# A nanobody against RraB, residue by residue

The target is the ribonuclease E inhibitor RraB from Alphaproteobacteria, or possibly one domain of it.

Target sequence: MSLYDENEEVLRRMAAAGDDLGRPRPMDFSHLFPTREGAIAFARRVDAEGFTPVVRPYDKPGLPFDVTVTTAPMLPTCANVTATEQRLATLAAEQGGRPDGWGCFEA

The binder is a 117-residue nanobody (VHH).

Starting design: QVQLAESGGGLVQPGGSLRLSCSASGGDGRIFGMGWYRQAPGKQRELVASIGMSVLAVTNYADSVKGRFTISRDNVEKRVYLEMNNLKPEDTAVYYCNARSHLDIYWGQGTQVTVSS

The predicted pose of the binder on its target:
């Protein structure tokens, strides 16, 4: 199953639960890193692109640093979410990081 | 697997106040949002309020409750509150906490709120 297909299924489940996907909202994208230095470098990079990163400890051996990135309000189409997830995953990989899912509040 | 525990429902007179609480426990996954839905007899379930649980505590409210209800969170714990003021008979419903991870949406058992003279 492609990343697009996985995200489409998540969005279908959100809509089925009552989320109005026609309403823009901030979205959160999470990433895990093996080093603090890599997490901080990724956070600086995405901050410079207009995202809001927060670096936190995470209880996972080998990947103990979380950087969750919040976007400006965006329309959660499958194309938008997948493109954002892929862009951030590419930037995270440059610092040894891995994507760890995305989410948002209900709108 | 995430488990949600609701509390704070009950019987109150019109114009009264109640505070609902919900805590999330279990599971290793991240919670991105939490909120409250309600369902009155013979009606569809409707969103009451929701709040971001990850970075920003952004909120959303149904039009029917704006100015009367306030949702808040505990930043350290996976816990949300719904402060309900100036309650009206039309607020009578079972109130359900929900929480959303990346792949899953979790629901509480529901707590009854009854607004009656």
């Amino acid at each position: 199953m492609s990343l697009y297909d996985e995200n489409e299924e998540v969005l279908r489940r959100m809509a089925a639960a009552g989320d109005d996907l026609g309403r823009p909202r901030p979205m959160d994208f999470s990433h895990l890193f093996p080093t603090r230095e890599g997490a901080i470098a990724f956070a600086r990079r995405v901050d410079a692109e207009g995202f809001t990163p927060v670096v936190r400890p995470y209880d996972k051996p080998g990947l103990p640093f979380d950087v969750t990135v919040t976007t400006a309000p965006m329309l959660p189409t499958c194309a938008n979410v997948t493109a954002t997830e892929q862009r951030l995953a590419t930037l995270a990989a440059e610092q040894g990081g891995r994507p760890d899912g995305w989410g948002c509040f209900e709108a | 697997q995430v488990q949600l525990a609701e509390s704070g429902g009950g019987l109150v007179q019109p114009g009264g106040s109640l505070r609902l609480s919900c805590s999330a426990s279990g599971g290793d996954g991240r919670i991105f949002g939490m909120g409250w839905y309600r369902q009155a007899p013979g009606k569809q379930r409707e969103l009451v309020a929701s709040i971001g649980m990850s970075v920003l505590a952004v909120t959303n409210y149904a039009d029917s409750v704006k100015g009367r209800f306030t949702i808040s969170r505990d930043n350290v714990e996976k816990r949300v509150y719904l402060e309900m003021n100036n309650l009206k008979p039309e607020d009578t419903a079972v109130y359900y906490c929900n929480a959303r991870s990346h792949l899953d949406i979790y629901w509480g058992q529901g707590t009854q709120v009854t607004v009656s003279s």

The site on RraB spans a helix (V10, R13, M14, A17), several strands (D28, S30, V54, R56, D66, T68, T70, D100 to G103) and loops that include D19 and the tail from C104 to A107. Numbering runs sequentially along each chain and follows no antibody scheme.

Every structure and effect on binding here comes from a model that predicts and scores the interface; nothing is measured. In each round, a script makes substitutions in the template, the best design so far.

## The CDR loops against the strands and tail

Round 1 combines R30K and G33L in CDR1 and scores far below the starting design. In the template, binder R30 hydrogen-bonds to target S30 and forms salt bridges with D66 and D100, while binder G33 grazes target C104 and F105. The variant cannot be placed reliably. Lysine may fail to reproduce arginine's network, or leucine may crowd the tail.

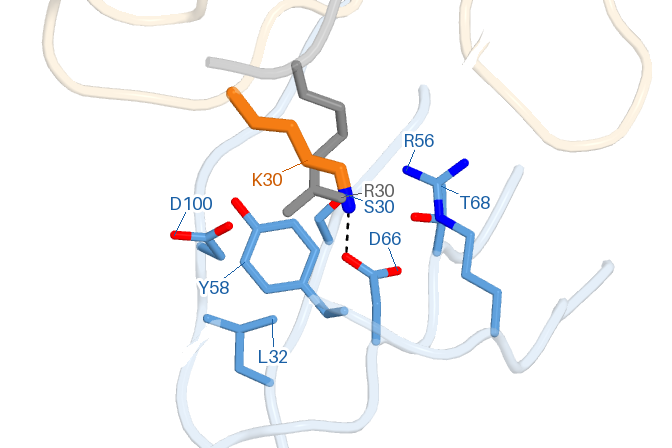
R30K near target S30, D66 and D100, with the old side chain gray, the new one orange and target residues blue. These views use one predicted model apiece and draw its polar contacts as dashes; the description keeps to bonds found in a majority of the models.

Round 2, V55P in CDR2, is predicted to be severely damaging. The valine rests against target V54, T68 and T70, and with proline no dependable binding mode emerges. Proline's ring may force an unsuitable backbone shape here.

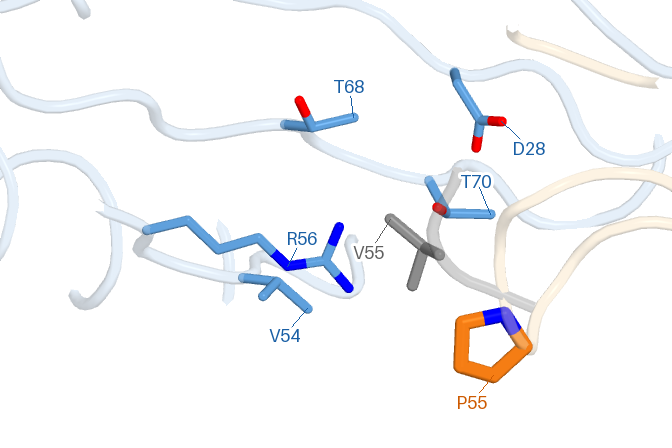
V55P laid onto the template's pose, beside target V54, T68 and T70.

Round 3 pairs I51W in CDR2 with H102L in CDR3, and falls far below the template. Binder I51 only brushes target F105, but H102 lies against target G101 and W102 and hydrogen-bonds to the W102 backbone. The variant's placement is uncertain. A leucine side chain cannot hydrogen-bond, though the bulky tryptophan could equally be responsible.

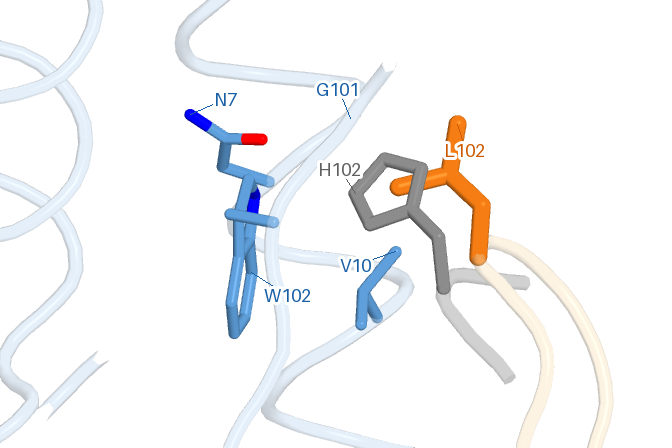
H102L beside target N7, V10, G101 and W102.

Round 4 brings D28S in CDR1 and G52S in CDR2, together predicted to be advantageous. Binder position 28 gives up a marginal contact with target Y58, while S52 packs against target F105, which glycine hardly reaches. The pose shifts: binder F32 gains target G101, binder S54 hydrogen-bonds to target D28, and binder I105 meets target A17. Better packing may explain the gain, but neither substitution is isolated. Both enter the template.

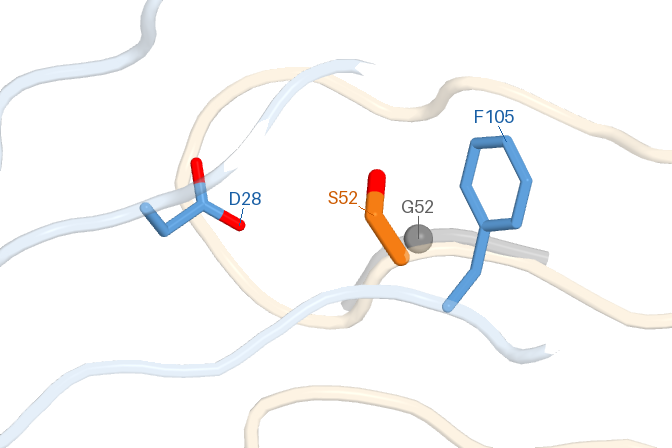
G52S with target D28 and F105.

## The tail, the helix and the strands beside CDR2

In round 5, S50I in CDR2 and R100E in CDR3 score far below the new template. Binder S50 sits against target E106 and hydrogen-bonds to its backbone, and binder R100 leans on target M14. No convincing complex is predicted for the variant. Isoleucine lacks the hydroxyl, and glutamate brings negative charge toward target D19 and E106, so either could hurt.

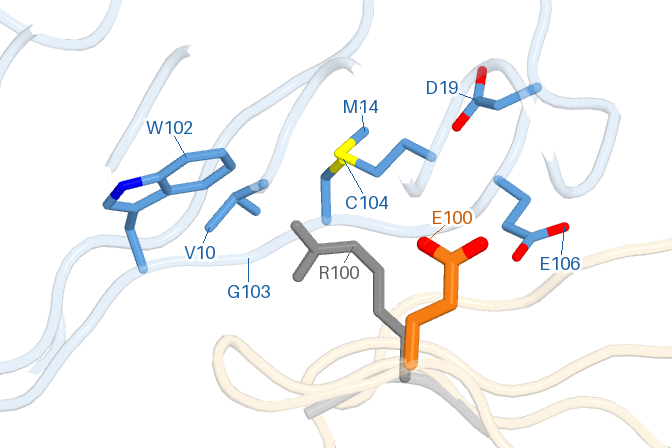
R100E laid onto the template's pose, near target M14, D19 and E106.

Round 6, G33A in CDR1, is predicted to be tolerated, scoring level with the template. Alanine skims target C104 and F105 just as glycine does, while the contacts of binder S54 with target D28 and binder I105 with target A17 disappear. A methyl group seems to fit without adding anything, and G33 stays.

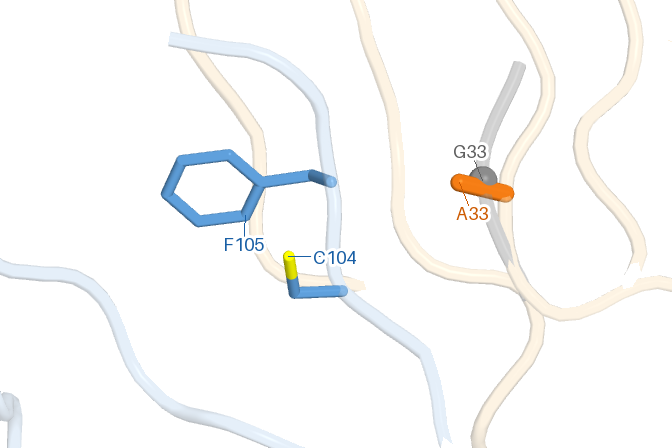
G33A next to target C104 and F105.

Round 7 tries V55I in CDR2 with L103Y in CDR3 and scores below the template. Binder position 55 still packs against target V54. The tyrosine keeps the backbone hydrogen bond to target R13, adds a hydrogen bond to E6 and rests on V10. Elsewhere, binder F32 loses target G101 and binder L56 loses target T70. The new helix contacts may come at the expense of fit along the strands.

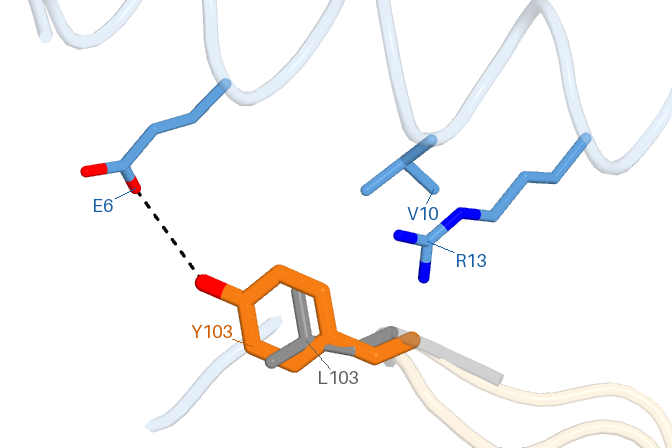
L103Y with target E6, V10 and R13.

Round 8 makes R100I alone, and the predicted damage is large. The arginine's contact with target M14 gives way to a complex that cannot be modelled with confidence. Hydrophobic character alone appears insufficient: this CDR3 position probably needs arginine's reach, its charge, or both.

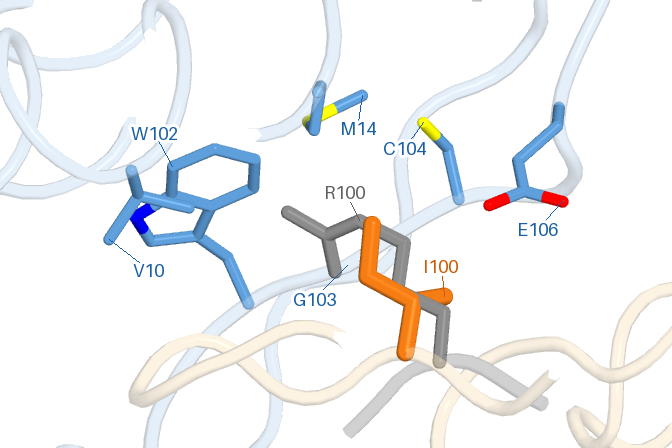
R100I among target M14, W102 and E106.

Round 9, L56P in CDR2, scores above the template. Leucine lies against target T70, whereas proline has no lasting contact. Binder S54, V55 and I105 also lose their hold on target D28, V54 and A17, respectively. The contacts do not explain the gain, although proline may stiffen the loop in a useful shape. L56P joins D28S and G52S in the template.

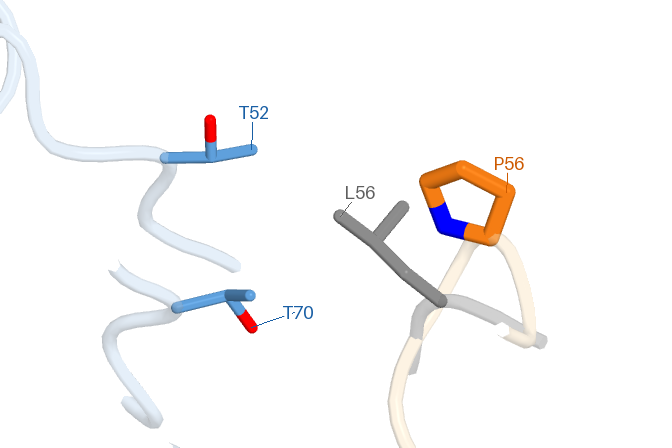
L56P near target T52 and T70.

## The acidic patches and the strand between them

Round 10 combines S54V in CDR2 with R100K in CDR3 and is predicted to be very damaging. Binder S54 only grazes target D28 and T70. In this template R100 packs against target M14 and E106 and forms salt bridges with D19 and E106, despite the nearby positive charge of target R25. The variant has no reliable placement. Charge alone may not replace arginine's broad guanidinium group, but the valine could also contribute.

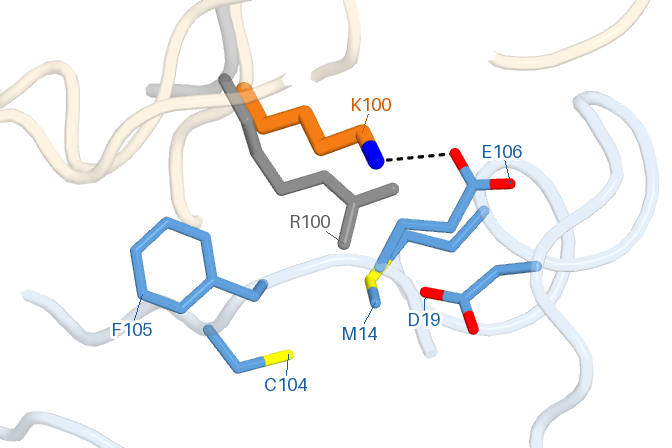
R100K with target M14, D19 and E106.

With R30L in CDR1 and I105R in CDR3, round 11 lands far below the template. Binder R30 bridges target D66 and D100 and lies against S30 and Y58, while binder I105 lightly touches the target helix at R13, M14 and A17. The model cannot settle on a complex. Leucine cannot form the salt bridges, and the new arginine might be repelled by target R13.

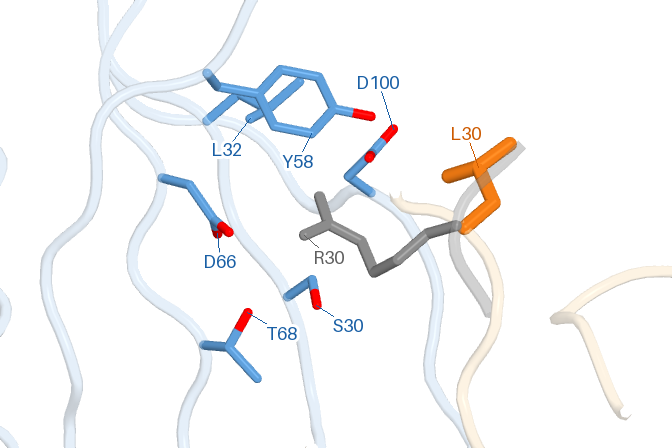
R30L laid onto the template's pose, among target S30, Y58, D66 and D100.

Round 12 introduces F32Q in CDR1 and I51Q in CDR2, with heavy predicted damage. Binder F32 covers target D28 and G101 to G103, while I51 is at the margin of target F105. The variant's pose is unresolved. A flat ring plausibly suits this glycine-rich surface better than glutamine does, though a polar residue at 51 might also disturb the nanobody's own packing.

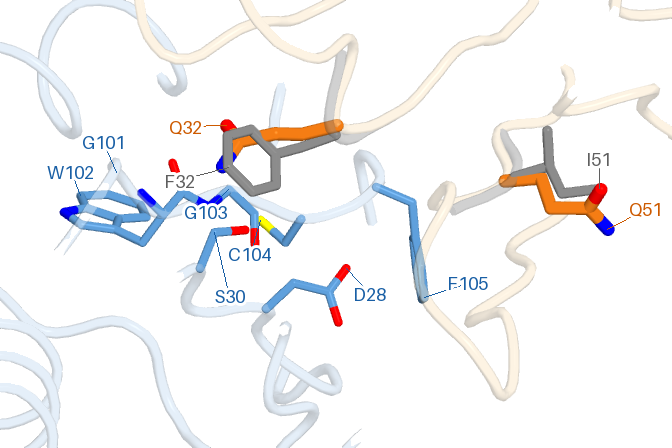
F32Q and I51Q laid onto the template's pose, near target D28, G101, W102, G103 and F105.

## CDR2 beside target F105 and V54

Round 13, S52R, scores far below the template. Arginine keeps serine's contact with target F105 and adds packing and a salt bridge with target D28. Elsewhere, binder I105 gains target M14, and binder R30 comes close to the like charge of target R56. The added contacts do not account for the loss; the larger side chain may strain the fit.

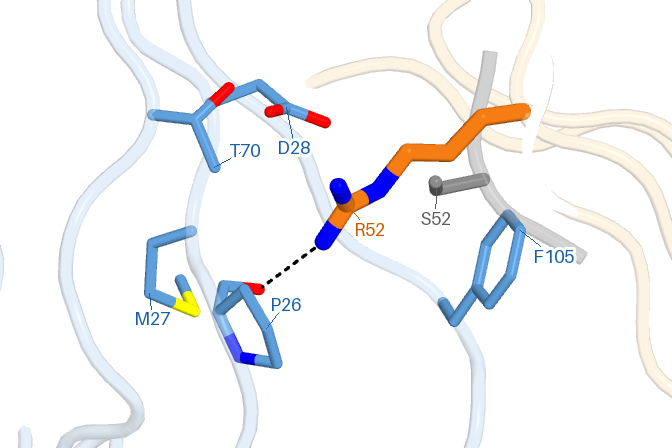
S52R with target P26, D28 and F105.

Round 14 tests S52F, which is predicted to be strongly damaging. The ring retains target F105 and reaches P26 as well, so again no lost contact explains the result. Since both a charged and an aromatic replacement fare badly, size is the likeliest constraint at binder position 52.

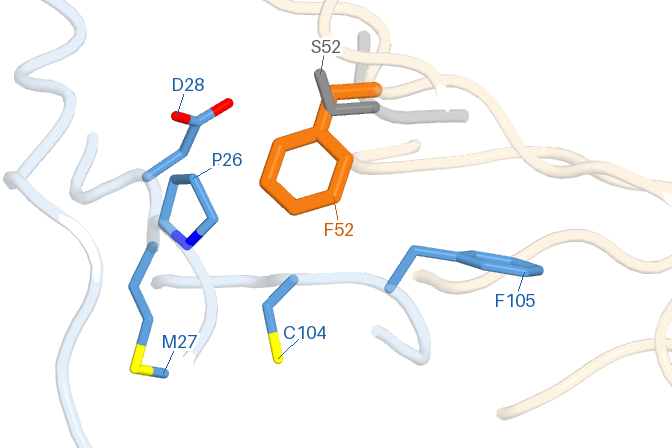
S52F with target P26, D28 and F105.

In round 15, V55I alone is predicted to be tolerated, with no real change. Valine now barely reaches target V54 and R56. Isoleucine restores packing against V54, while binder R30 moves near target R56. The template keeps valine. This result points to L103Y as the liability in round 7, although the template has since changed.

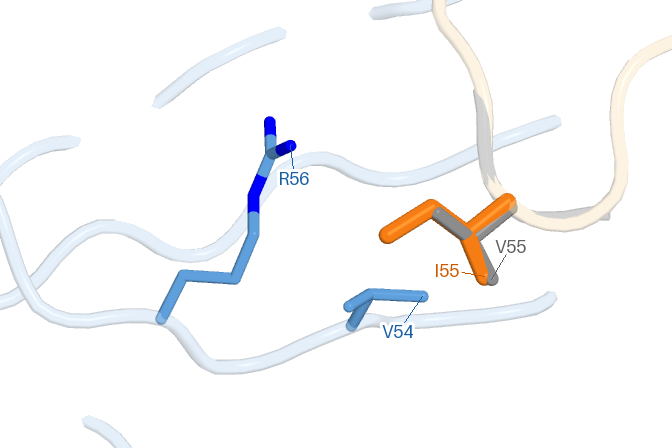
V55I beside target V54 and R56.

## CDR3 and CDR1 around target D100 to E106

Round 16 joins R100N and H102V in CDR3 and scores far below the template. The original pair supplies salt bridges to target D19 and E106 and a hydrogen bond to the target W102 backbone. The variant yields no trustworthy pose. Asparagine is short and neutral, and valine has no polar side-chain group, so either substitution could be the cause.

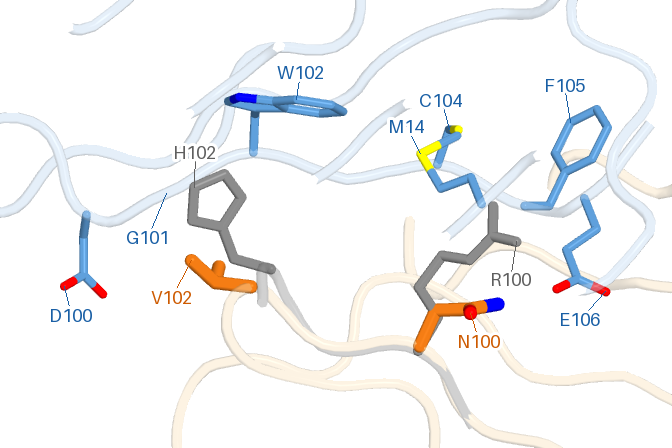
H102V and R100N laid onto the template's pose, near target M14, G101, W102 and E106.

Round 17 makes R30L by itself and is predicted to be severely damaging. In place of arginine's hydrogen bond to target S30 and salt bridges to D66 and D100, there is no well-defined complex. This substitution is therefore sufficient for a loss like that of round 11, probably because leucine leaves the acidic pair without a partner.

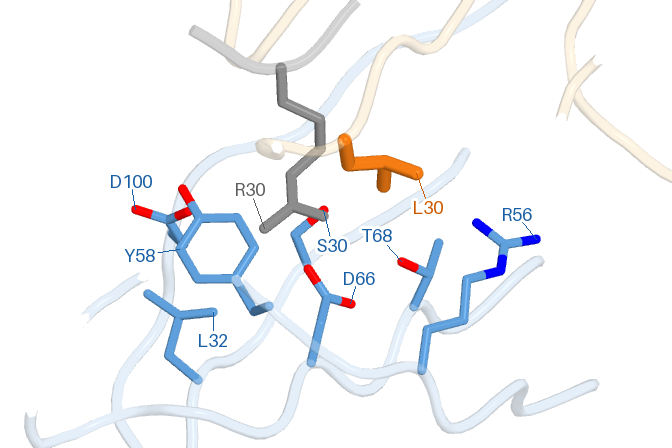
R30L among target S30, Y58, D66 and D100.

## The interface as a whole

The best design is the template from round 9, carrying D28S, G52S and L56P. It scores far above the start, and its interface is predicted with confidence.

Final design: QVQLAESGGGLVQPGGSLRLSCSASGGSGRIFGMGWYRQAPGKQRELVASISMSVPAVTNYADSVKGRFTISRDNVEKRVYLEMNNLKPEDTAVYYCNARSHLDIYWGQGTQVTVSS

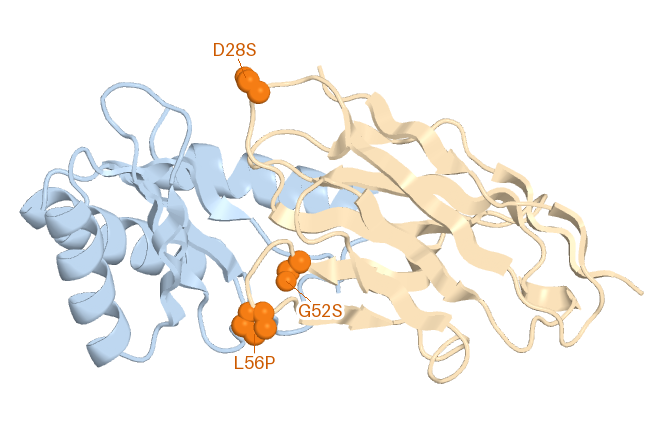
The final complex, with the target pale blue, the binder pale orange and the side chains changed by D28S, G52S and L56P as orange spheres.

The predictions favor a binder that offers an arginine to each acidic patch: R30 for target D66 and D100, and R100 for target D19 and E106, alongside M14. Single substitutions support both. Between them, the binder's aromatic F32 and hydrogen-bonding H102 cover the target strand around W102, although these two are tested only in paired substitutions. The backbone of binder L103 bonds to target R13.

Along the tail, binder S50 and framework residues Y37, L47 and N60 surround target E106 with hydrogen bonds and packing, while binder S52 and V58 meet target F105. The favored binder has a small side chain at 52, glycine or alanine at 33, valine or isoleucine at 55, and proline at 56.

The predictions argue against hydrophobic replacements for either arginine, bulk at 52 and proline at 55. Extra contacts alone are a poor guide, since S52R adds a salt bridge and scores far lower, while L56P sheds contacts and scores higher.